# Mutating an antibody Fv against a Sphingomonas PqqD family protein

The target is a PqqD family protein from an unclassified Sphingomonas, or possibly one domain of it.

Target sequence: MTLAPSAVLSRSATLIEAEVDDELLGLHIDSGLCYGLNATAAAIWNRIATPLRFDTLVDWLVDEFSVAHDQCVVEASALIAELAADGLIRIDGDPAH

Starting Fv: VH: QVQLTESGPGLVAPSQSLSITCTVSGFSLSEYRVHWVRQPPGKGLEWLVVIEHDGDTDYNSALKSRLSISKDNSKSQVFLKMNSLQTDDTAMYYCARDKSMSYWGQGTTLTVSS VL: DIELTQSPATLSVTPGDSVSLSCRASQSVDEGLHWYQQKSHESPRLLIKYVNTRHSGIPSRFSGSGSGTDFTLSINSVETEDFGMYFCQQNEDYPATFGGGTKLEIK

Backbone model:
């Protein structure tokens, strides 16, 4: 299931962050849970420090990583769904979410 | 390596039609979008048109009635056509790849003069 | 169409000065705002994409900031190779549009 192009992505958790190479370790202060974000998840997390439309995020990822657009939509949607299920990000303006 | 190269007729008379080709290498037109942008001598940049990876297009509003874009994925070529040329269509014509236009061709000069 | 207004039109500086170039959009462009440099007789060169992402190979003295309708390109300690034209561009909403440009020139 892919996100609507106009869906708006934002952070829904505050993390204490430590960068390790191109990955991110995050500690959620309130819960004490620790999260490991691979390079792609870290890039998405860093990019949505302010709210951002899904189609703009996809365009950024395609341009930055030189990946095919349709594959990027599928893979980014899946990763965002995982981050949302973990309570790290919020998806607004998508009927399926 | 990613390359884009524009080619065109150089000189065209007013009222005629233009056909310019962008030949690309190092990437597939089935996966990436390509824009056309022009620049009149001594002036700024004007976006003309985009063709998306899937063939969808969007045009400059003021020029839409005179422009068309197409591509041949198997030949790695994008084609710009412009009808009813006037002297103020004289410009450098560029093709560029990506939403943020990360890669540009060297441009091809079009002069519209009788 | 979204209009982009760049100011100032010309900026005269001495090498070593730090400068800021402004781009203002007639409506919100989200983060679909990009900056290009163009030197005489050359193709435009992407500097900053998506407001604040420096393109590969661009020196760290270039940075971008802003949101919504107001955007800034900053150059810390201008070098002699930085003189030329600077354009902002939005393509969040088609038709994509460019600003009129800012000329950075030696004082």

The site is largely helical and acidic. Target Asp59, Asp63 and Glu64 lie alongside Trp60, with Arg47 nearby, and a loop from Ser66 to Ala68 leads to His69 and Asp70. VH meets the loop and its flanks, while VL covers the target's Arg47, Trp60 and Glu64. Both chains reach target Asp59 and Asp63.

Binder residues are labelled VH or VL and numbered sequentially along each chain. Every structure and outcome here is computed, and none comes from the lab. Each trial is compared with the parent, the best design so far.

## Trial 1: VL Thr53→Trp

The mutation under evaluation is VL Thr53→Trp, and the variant is predicted to bind far more loosely than the parent. This CDR-L2 threonine hydrogen-bonds to target Arg47 and Trp60 and rests against the latter. With tryptophan, the Fv cannot be placed reliably, which suggests that a bulky ring is a poor substitute for a small hydroxyl-bearing side chain here.

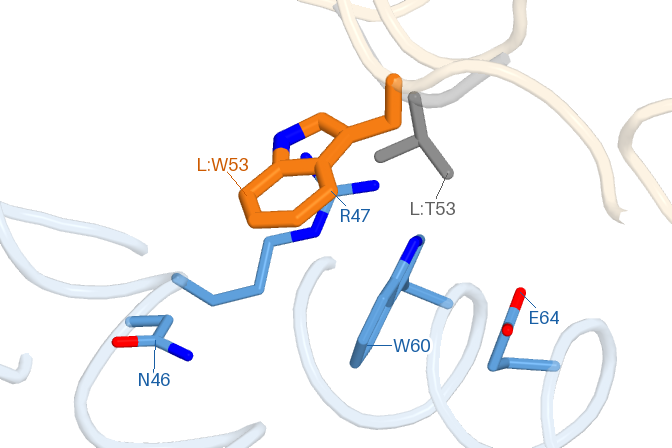
VL Thr53→Trp, with the old side chain in gray, the new one in orange, and target Asn46, Arg47, Trp60 and Glu64 in blue. Only one of the repeated predictions is pictured each time, with dashes for its possible hydrogen bonds; the text counts only contacts that most of the models share.

## Trial 2: VH Arg33→Gln, VH Asp98→Gly and VL Thr53→Asp

With VH Arg33→Gln, VH Asp98→Gly and VL Thr53→Asp, the modelled interaction suffers greatly. The mutations remove, respectively, a salt-bridge partner of target Asp59, a side chain lying against Asp63, and the threonine beside Trp60. No dependable binding mode emerges, and this trial alone cannot divide the blame.

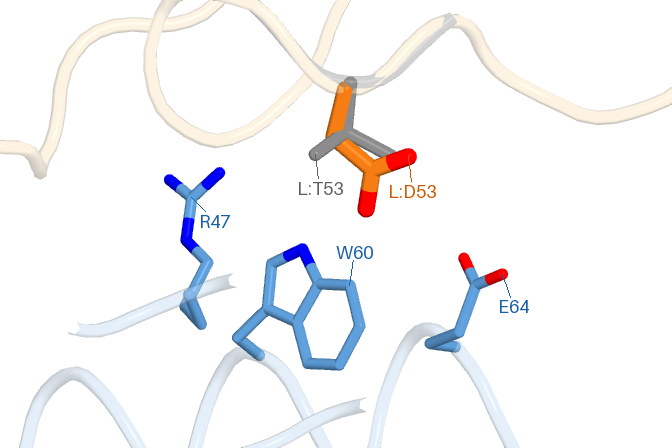
VL Thr53→Asp near target Arg47, Trp60 and Glu64, with the variant laid onto the parent's pose.

## Trial 3: VH Asp98→Gly

Adding VH Asp98→Gly alone is expected to make binding far weaker. In CDR-H3, the aspartate presses against target Asp63 despite their like charges. Removing it might seem to relieve repulsion, yet the complex becomes uncertain. The packing may outweigh the charge penalty, or glycine may make the loop too flexible.

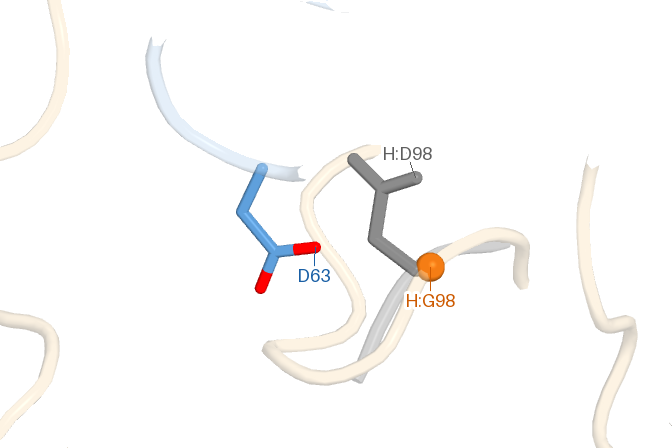
VH Asp98→Gly beside target Asp63, with the variant laid onto the parent's pose.

## Trial 4: VH Asp98→Lys

The predicted outcome of VH Asp98→Lys is a loss of binding. Lysine replaces the like-charge contact with packing and salt bridges to target Asp63 and Glu64, but the Fv now sits differently. Attractive local pairs apparently do not repay the cost of leaving the original arrangement.

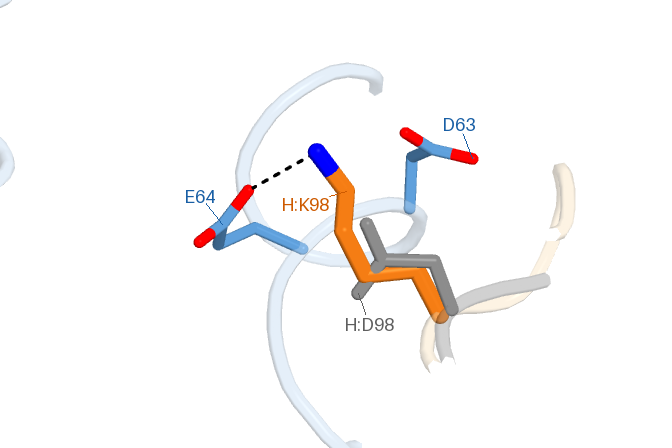
VH Asp98→Lys with target Asp63 and Glu64, the parent laid onto the new pose.

## Trial 5: VH Arg97→Gln, VH Asp98→Asn and VL Glu31→Arg

The complex bearing VH Arg97→Gln, VH Asp98→Asn and VL Glu31→Arg is predicted to be much looser than the parent's. In the parent, VH Arg97 only grazes target Ser66, VH Asp98 meets target Asp63, and VL Glu31 forms a salt bridge with target Arg47. An arginine facing Arg47 could be repelled, but the variant has no trustworthy structure and no single cause can be isolated.

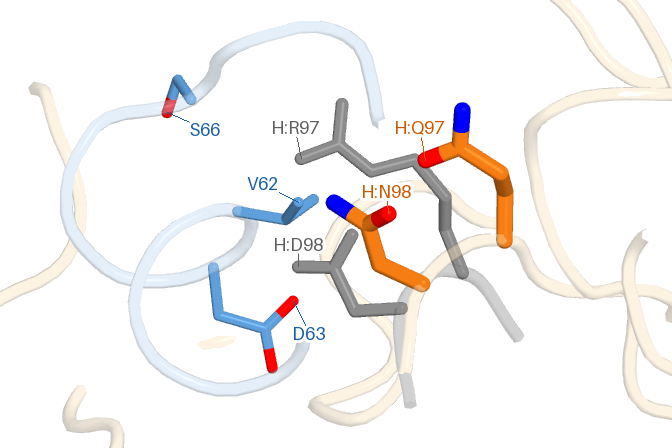
VH Asp98→Asn and VH Arg97→Gln near target Val62, Asp63 and Ser66.

## Trial 6: VH Asp98→Gly, VL Asp30→Ser and VL Thr53→Asp

Here VH Asp98→Gly, VL Asp30→Ser and VL Thr53→Asp are evaluated together, giving a far looser predicted binder. VL Asp30 only brushes target Thr56, whereas the other positions engage target Asp63, Arg47 and Trp60. The variant finds no convincing placement. The glycine suffices for such a loss in trial 3, so little can be inferred about the VL mutations.

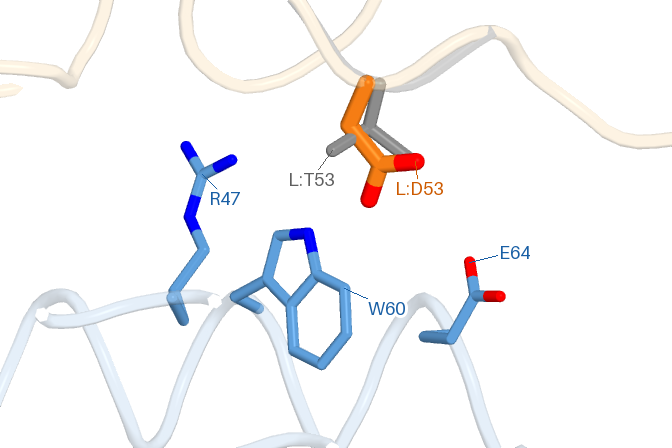
VL Thr53→Asp with target Arg47, Trp60 and Glu64, the variant superimposed on the parent's pose.

## Trial 7: VL Lys49→Tyr

The computed interaction between the target and the VL Lys49→Tyr variant suffers severely. Although it is a framework residue, this lysine lies against target Glu64 and forms a salt bridge with it. Tyrosine leaves the binding mode unresolved, plausibly because a neutral ring cannot replace that charge pair.

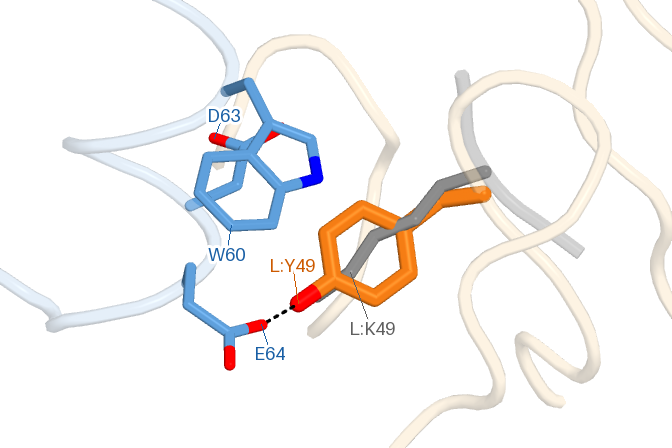
VL Lys49→Tyr near target Trp60, Asp63 and Glu64.

## Trial 8: VH Tyr32→Phe

Adding VH Tyr32→Phe is expected to make binding tighter. The CDR-H1 tyrosine touches target Ser66 and hydrogen-bonds to its backbone. Phenylalanine gives up that bond but packs against target Val62 and Val67 as well as Ser66, while VH Arg97 gains a hydrogen bond to Ser66.

Losing the hydroxyl seems to let the ring settle against the nonpolar valines, with another residue taking over the polar role. This variant becomes the parent.

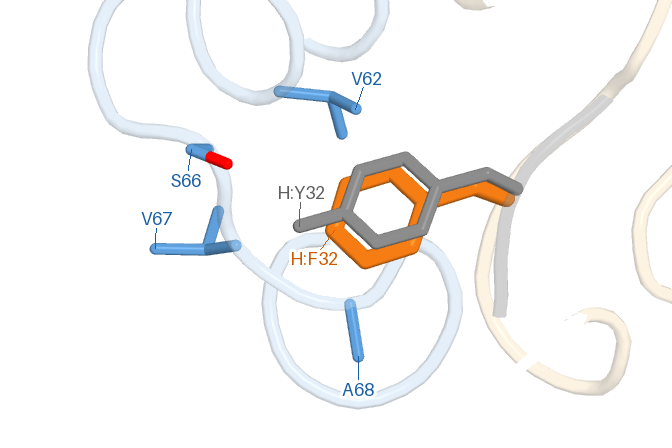
VH Tyr32→Phe with target Val62, Ser66, Val67 and Ala68.

## Trial 9: VH Glu31→Tyr, VL Gly32→Leu and VL His55→Gln

The outcome of VH Glu31→Tyr, VL Gly32→Leu and VL His55→Gln is a predicted gain in binding. VH Tyr31 rests on target Ala68, as the glutamate does in the parent. VL Leu32 reaches target Thr56, where glycine offers no lasting contact. Neither residue at VL position 55 engages the target consistently.

Elsewhere, VH His53 adds packing against target Asp70, and VL Tyr50 against target Thr56. VH Lys99 loses its salt bridge to target Asp59, and VL Asn52 and VL Thr53 lose their hydrogen bonds to target Arg47. Extra packing and less negative charge near an acidic site may both help, but no mutation can claim the gain alone. All three are carried forward.

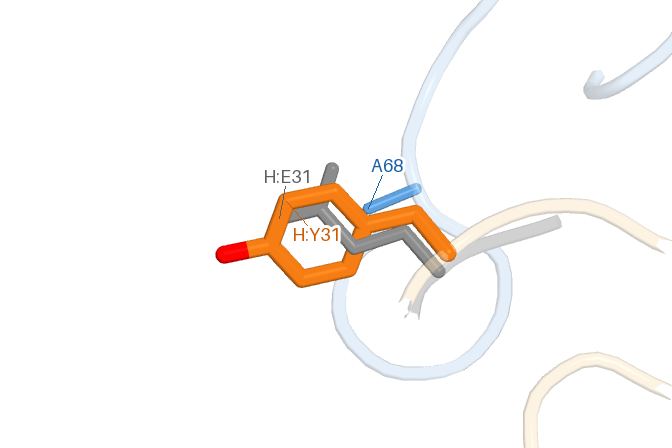
VH Glu31→Tyr beside target Ala68.

## Trial 10: VH Lys99→Asp

The complex bearing VH Lys99→Asp is modelled as far looser than the parent's. Even without its salt bridge, the lysine lies against target Asp59, and its backbone hydrogen-bonds to target Asp63. Aspartate would bring negative charge toward both acids, a likely reason why no reliable complex appears.

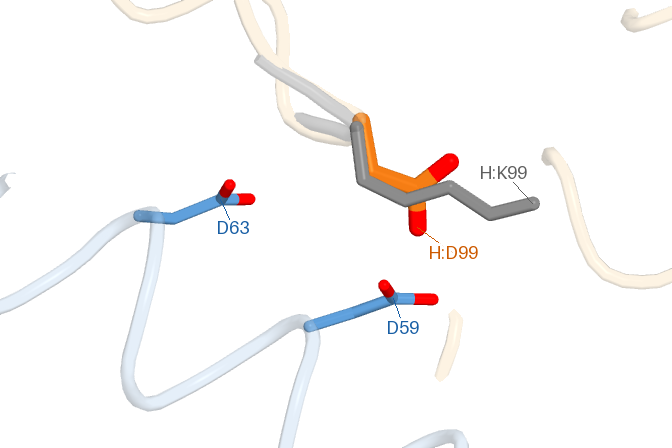
VH Lys99→Asp near target Asp59 and Asp63, with the variant laid onto the parent's pose.

## Trial 11: VL Glu31→Val

This trial evaluates VL Glu31→Val, and the result is a tighter predicted binder than the parent. The CDR-L1 glutamate forms a salt bridge with target Arg47 and packs against target Leu52, while valine merely skims the target's Leu52 and Thr56. However, VL Asn52 and VL Thr53 recover their hydrogen bonds to Arg47.

The glutamate may compete with CDR-L2 for that arginine, and shedding an acid may also suit this acidic surface. The mutation joins the parent.

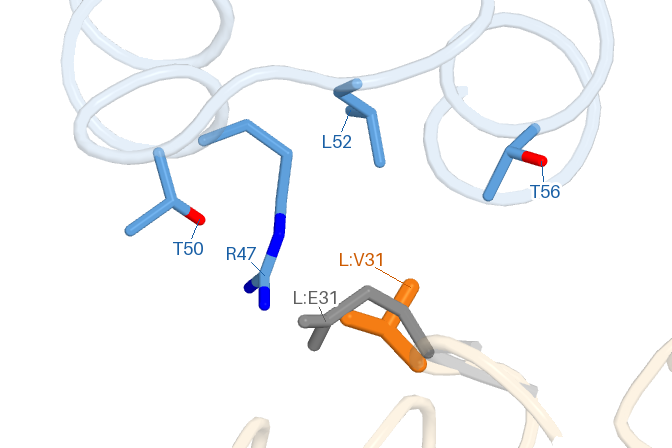
VL Glu31→Val with target Arg47, Thr50, Leu52 and Thr56.

## Trial 12: VH Arg33→Asp

The predicted interaction of the VH Arg33→Asp variant with the target suffers badly. Arginine pairs with target Asp59, whereas aspartate holds no contact and would be expected to repel it. The damage spreads: VH His53 and VH Lys99 lose hydrogen bonds to target Asp70 and Asp63, respectively, and VL Glu92 loses a salt bridge to target Arg53.

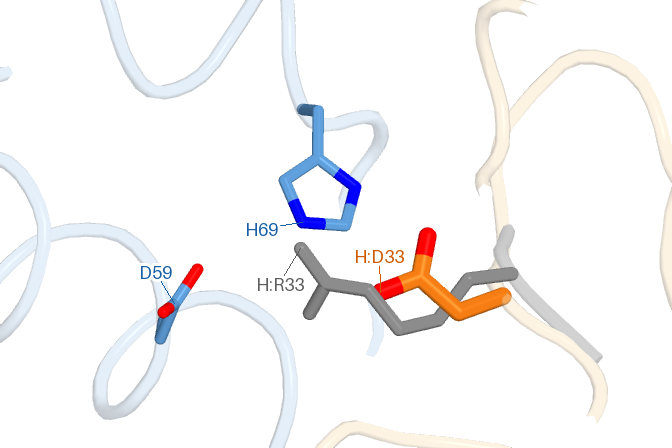
VH Arg33→Asp near target Asp59 and His69.

## Trial 13: VH Phe32→Asp, VH Asp98→Gly and VL Thr53→Asp

Adding VH Phe32→Asp, VH Asp98→Gly and VL Thr53→Asp is expected to weaken binding. VH Asp32 trades the ring's packing for a like-charge approach to target Asp63, which VH Gly98 hardly reaches. VL Asp53 keeps a hydrogen bond to target Trp60 but sits near the negative charge of target Glu64.

Contacts from VH Arg97, VL Tyr50 and VL Asn52 are also lost. Repulsion and reduced packing are both plausible causes, though the mutations' shares cannot be separated.

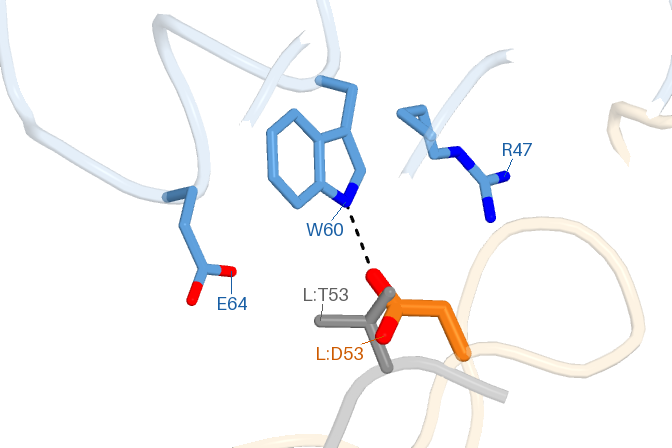
VL Thr53→Asp among target Arg47, Trp60 and Glu64.

## Trial 14: VL Tyr50→Met

The computed outcome of VL Tyr50→Met is a large loss of binding. This CDR-L2 tyrosine spans target Thr56, Asp59, Trp60 and Asp63 and hydrogen-bonds to Asp63. Methionine retains only the packing against the aspartates, and the Fv shifts. A flexible chain seems unable to cover the helix as the ring does.

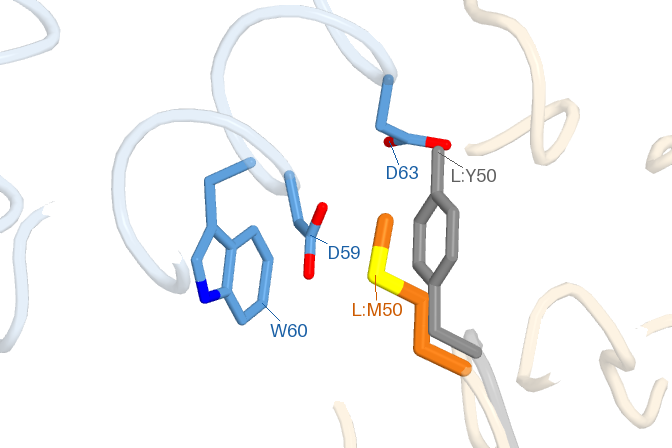
VL Tyr50→Met with target Asp59, Trp60 and Asp63, the parent laid onto the new pose.

## Trial 15: VL Tyr50→Leu

With VL Tyr50→Leu, the complex is predicted to be far looser than the parent's. Leucine touches target Asp59 and Trp60 but loses Thr56 and Asp63, and the binding mode changes again. Together with methionine, it suggests that hydrophobicity alone is insufficient, although neither variant separates the ring's value from the hydroxyl's.

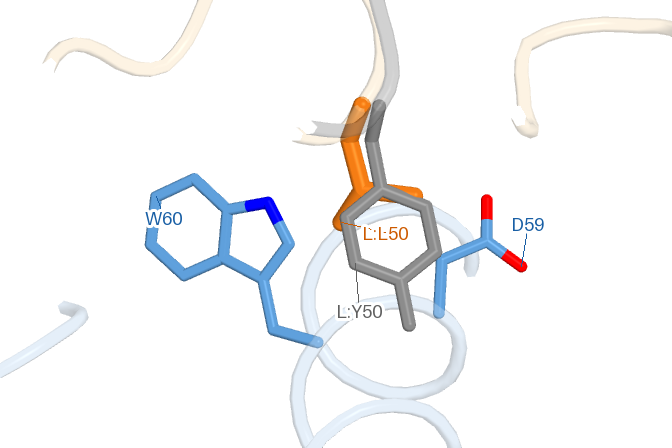
VL Tyr50→Leu with target Asp59 and Trp60, the parent laid onto the new pose.

## Trial 16: VL Lys49→Met

Under evaluation is VL Lys49→Met, which yields a far looser binder in the prediction. Methionine approximates lysine's shape but cannot form its salt bridge with target Glu64, and the Fv's placement becomes uncertain. Since both a slender neutral chain and tyrosine fare poorly here, the positive charge is probably what matters.

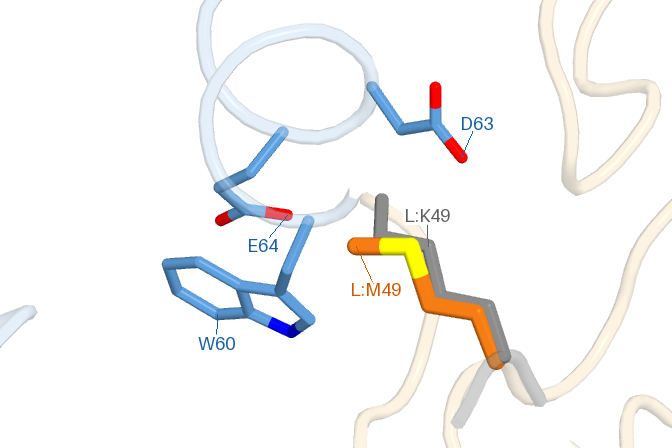
VL Lys49→Met near target Trp60, Asp63 and Glu64, with the variant laid onto the parent's pose.

## Trial 17: VH Arg33→Gly

With VH Arg33→Gly, the modelled interaction suffers heavily. The salt bridge to target Asp59 disappears with nothing in its place, and VL Asn52 loses its hydrogen bond to target Arg47. Glycine adds no negative charge, so the loss of arginine itself probably explains much of the aspartate result too.

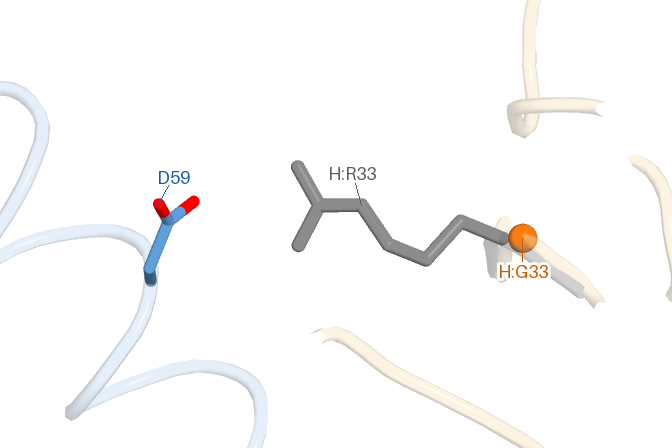
VH Arg33→Gly beside target Asp59.

## The resulting design

The best design is the parent established in trial 11, which is predicted to bind far better than the starting Fv and has a confidently modelled interface. It carries VH Glu31→Tyr, VH Tyr32→Phe, VL Glu31→Val, VL Gly32→Leu and VL His55→Gln.

Final Fv: VH: QVQLTESGPGLVAPSQSLSITCTVSGFSLSYFRVHWVRQPPGKGLEWLVVIEHDGDTDYNSALKSRLSISKDNSKSQVFLKMNSLQTDDTAMYYCARDKSMSYWGQGTTLTVSS VL: DIELTQSPATLSVTPGDSVSLSCRASQSVDVLLHWYQQKSHESPRLLIKYVNTRQSGIPSRFSGSGSGTDFTLSINSVETEDFGMYFCQQNEDYPATFGGGTKLEIK

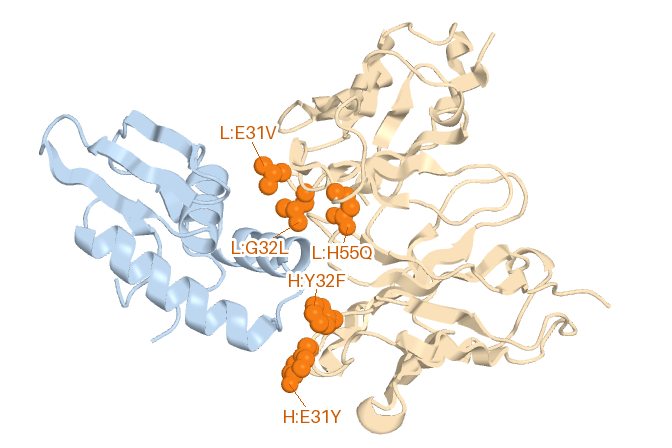
The whole final complex, with the target in pale blue, the binder in pale orange, and side chains that differ from the start as orange spheres.

## What this target wants from a binder

The predictions favor positive side chains facing the acidic helix: VH Arg33 and VH Lys99 at target Asp59, and VL Lys49 at target Glu64. They also favor aromatic packing, with VL Tyr50 lying across the helix and bonding to target Asp63, and VH Phe32 against target Val62 and Val67.

Small polar residues, VL Asn52 and VL Thr53, suit the patch around target Arg47 and Trp60. Nearby, valine is preferred to glutamate at VL position 31. VL Leu32 and VH Tyr31 supply packing, though their support comes only from a combined trial.

The changes to avoid are removing the positive charges at the helix, adding acids near the target's own, putting tryptophan at VL position 53, and swapping VL Tyr50 for an aliphatic residue. Charge matching has limits, however: the predictions prefer VH Asp98 to glycine or lysine even beside target Asp63, so an awkward-looking contact is worth keeping when its replacements unsettle the whole interface.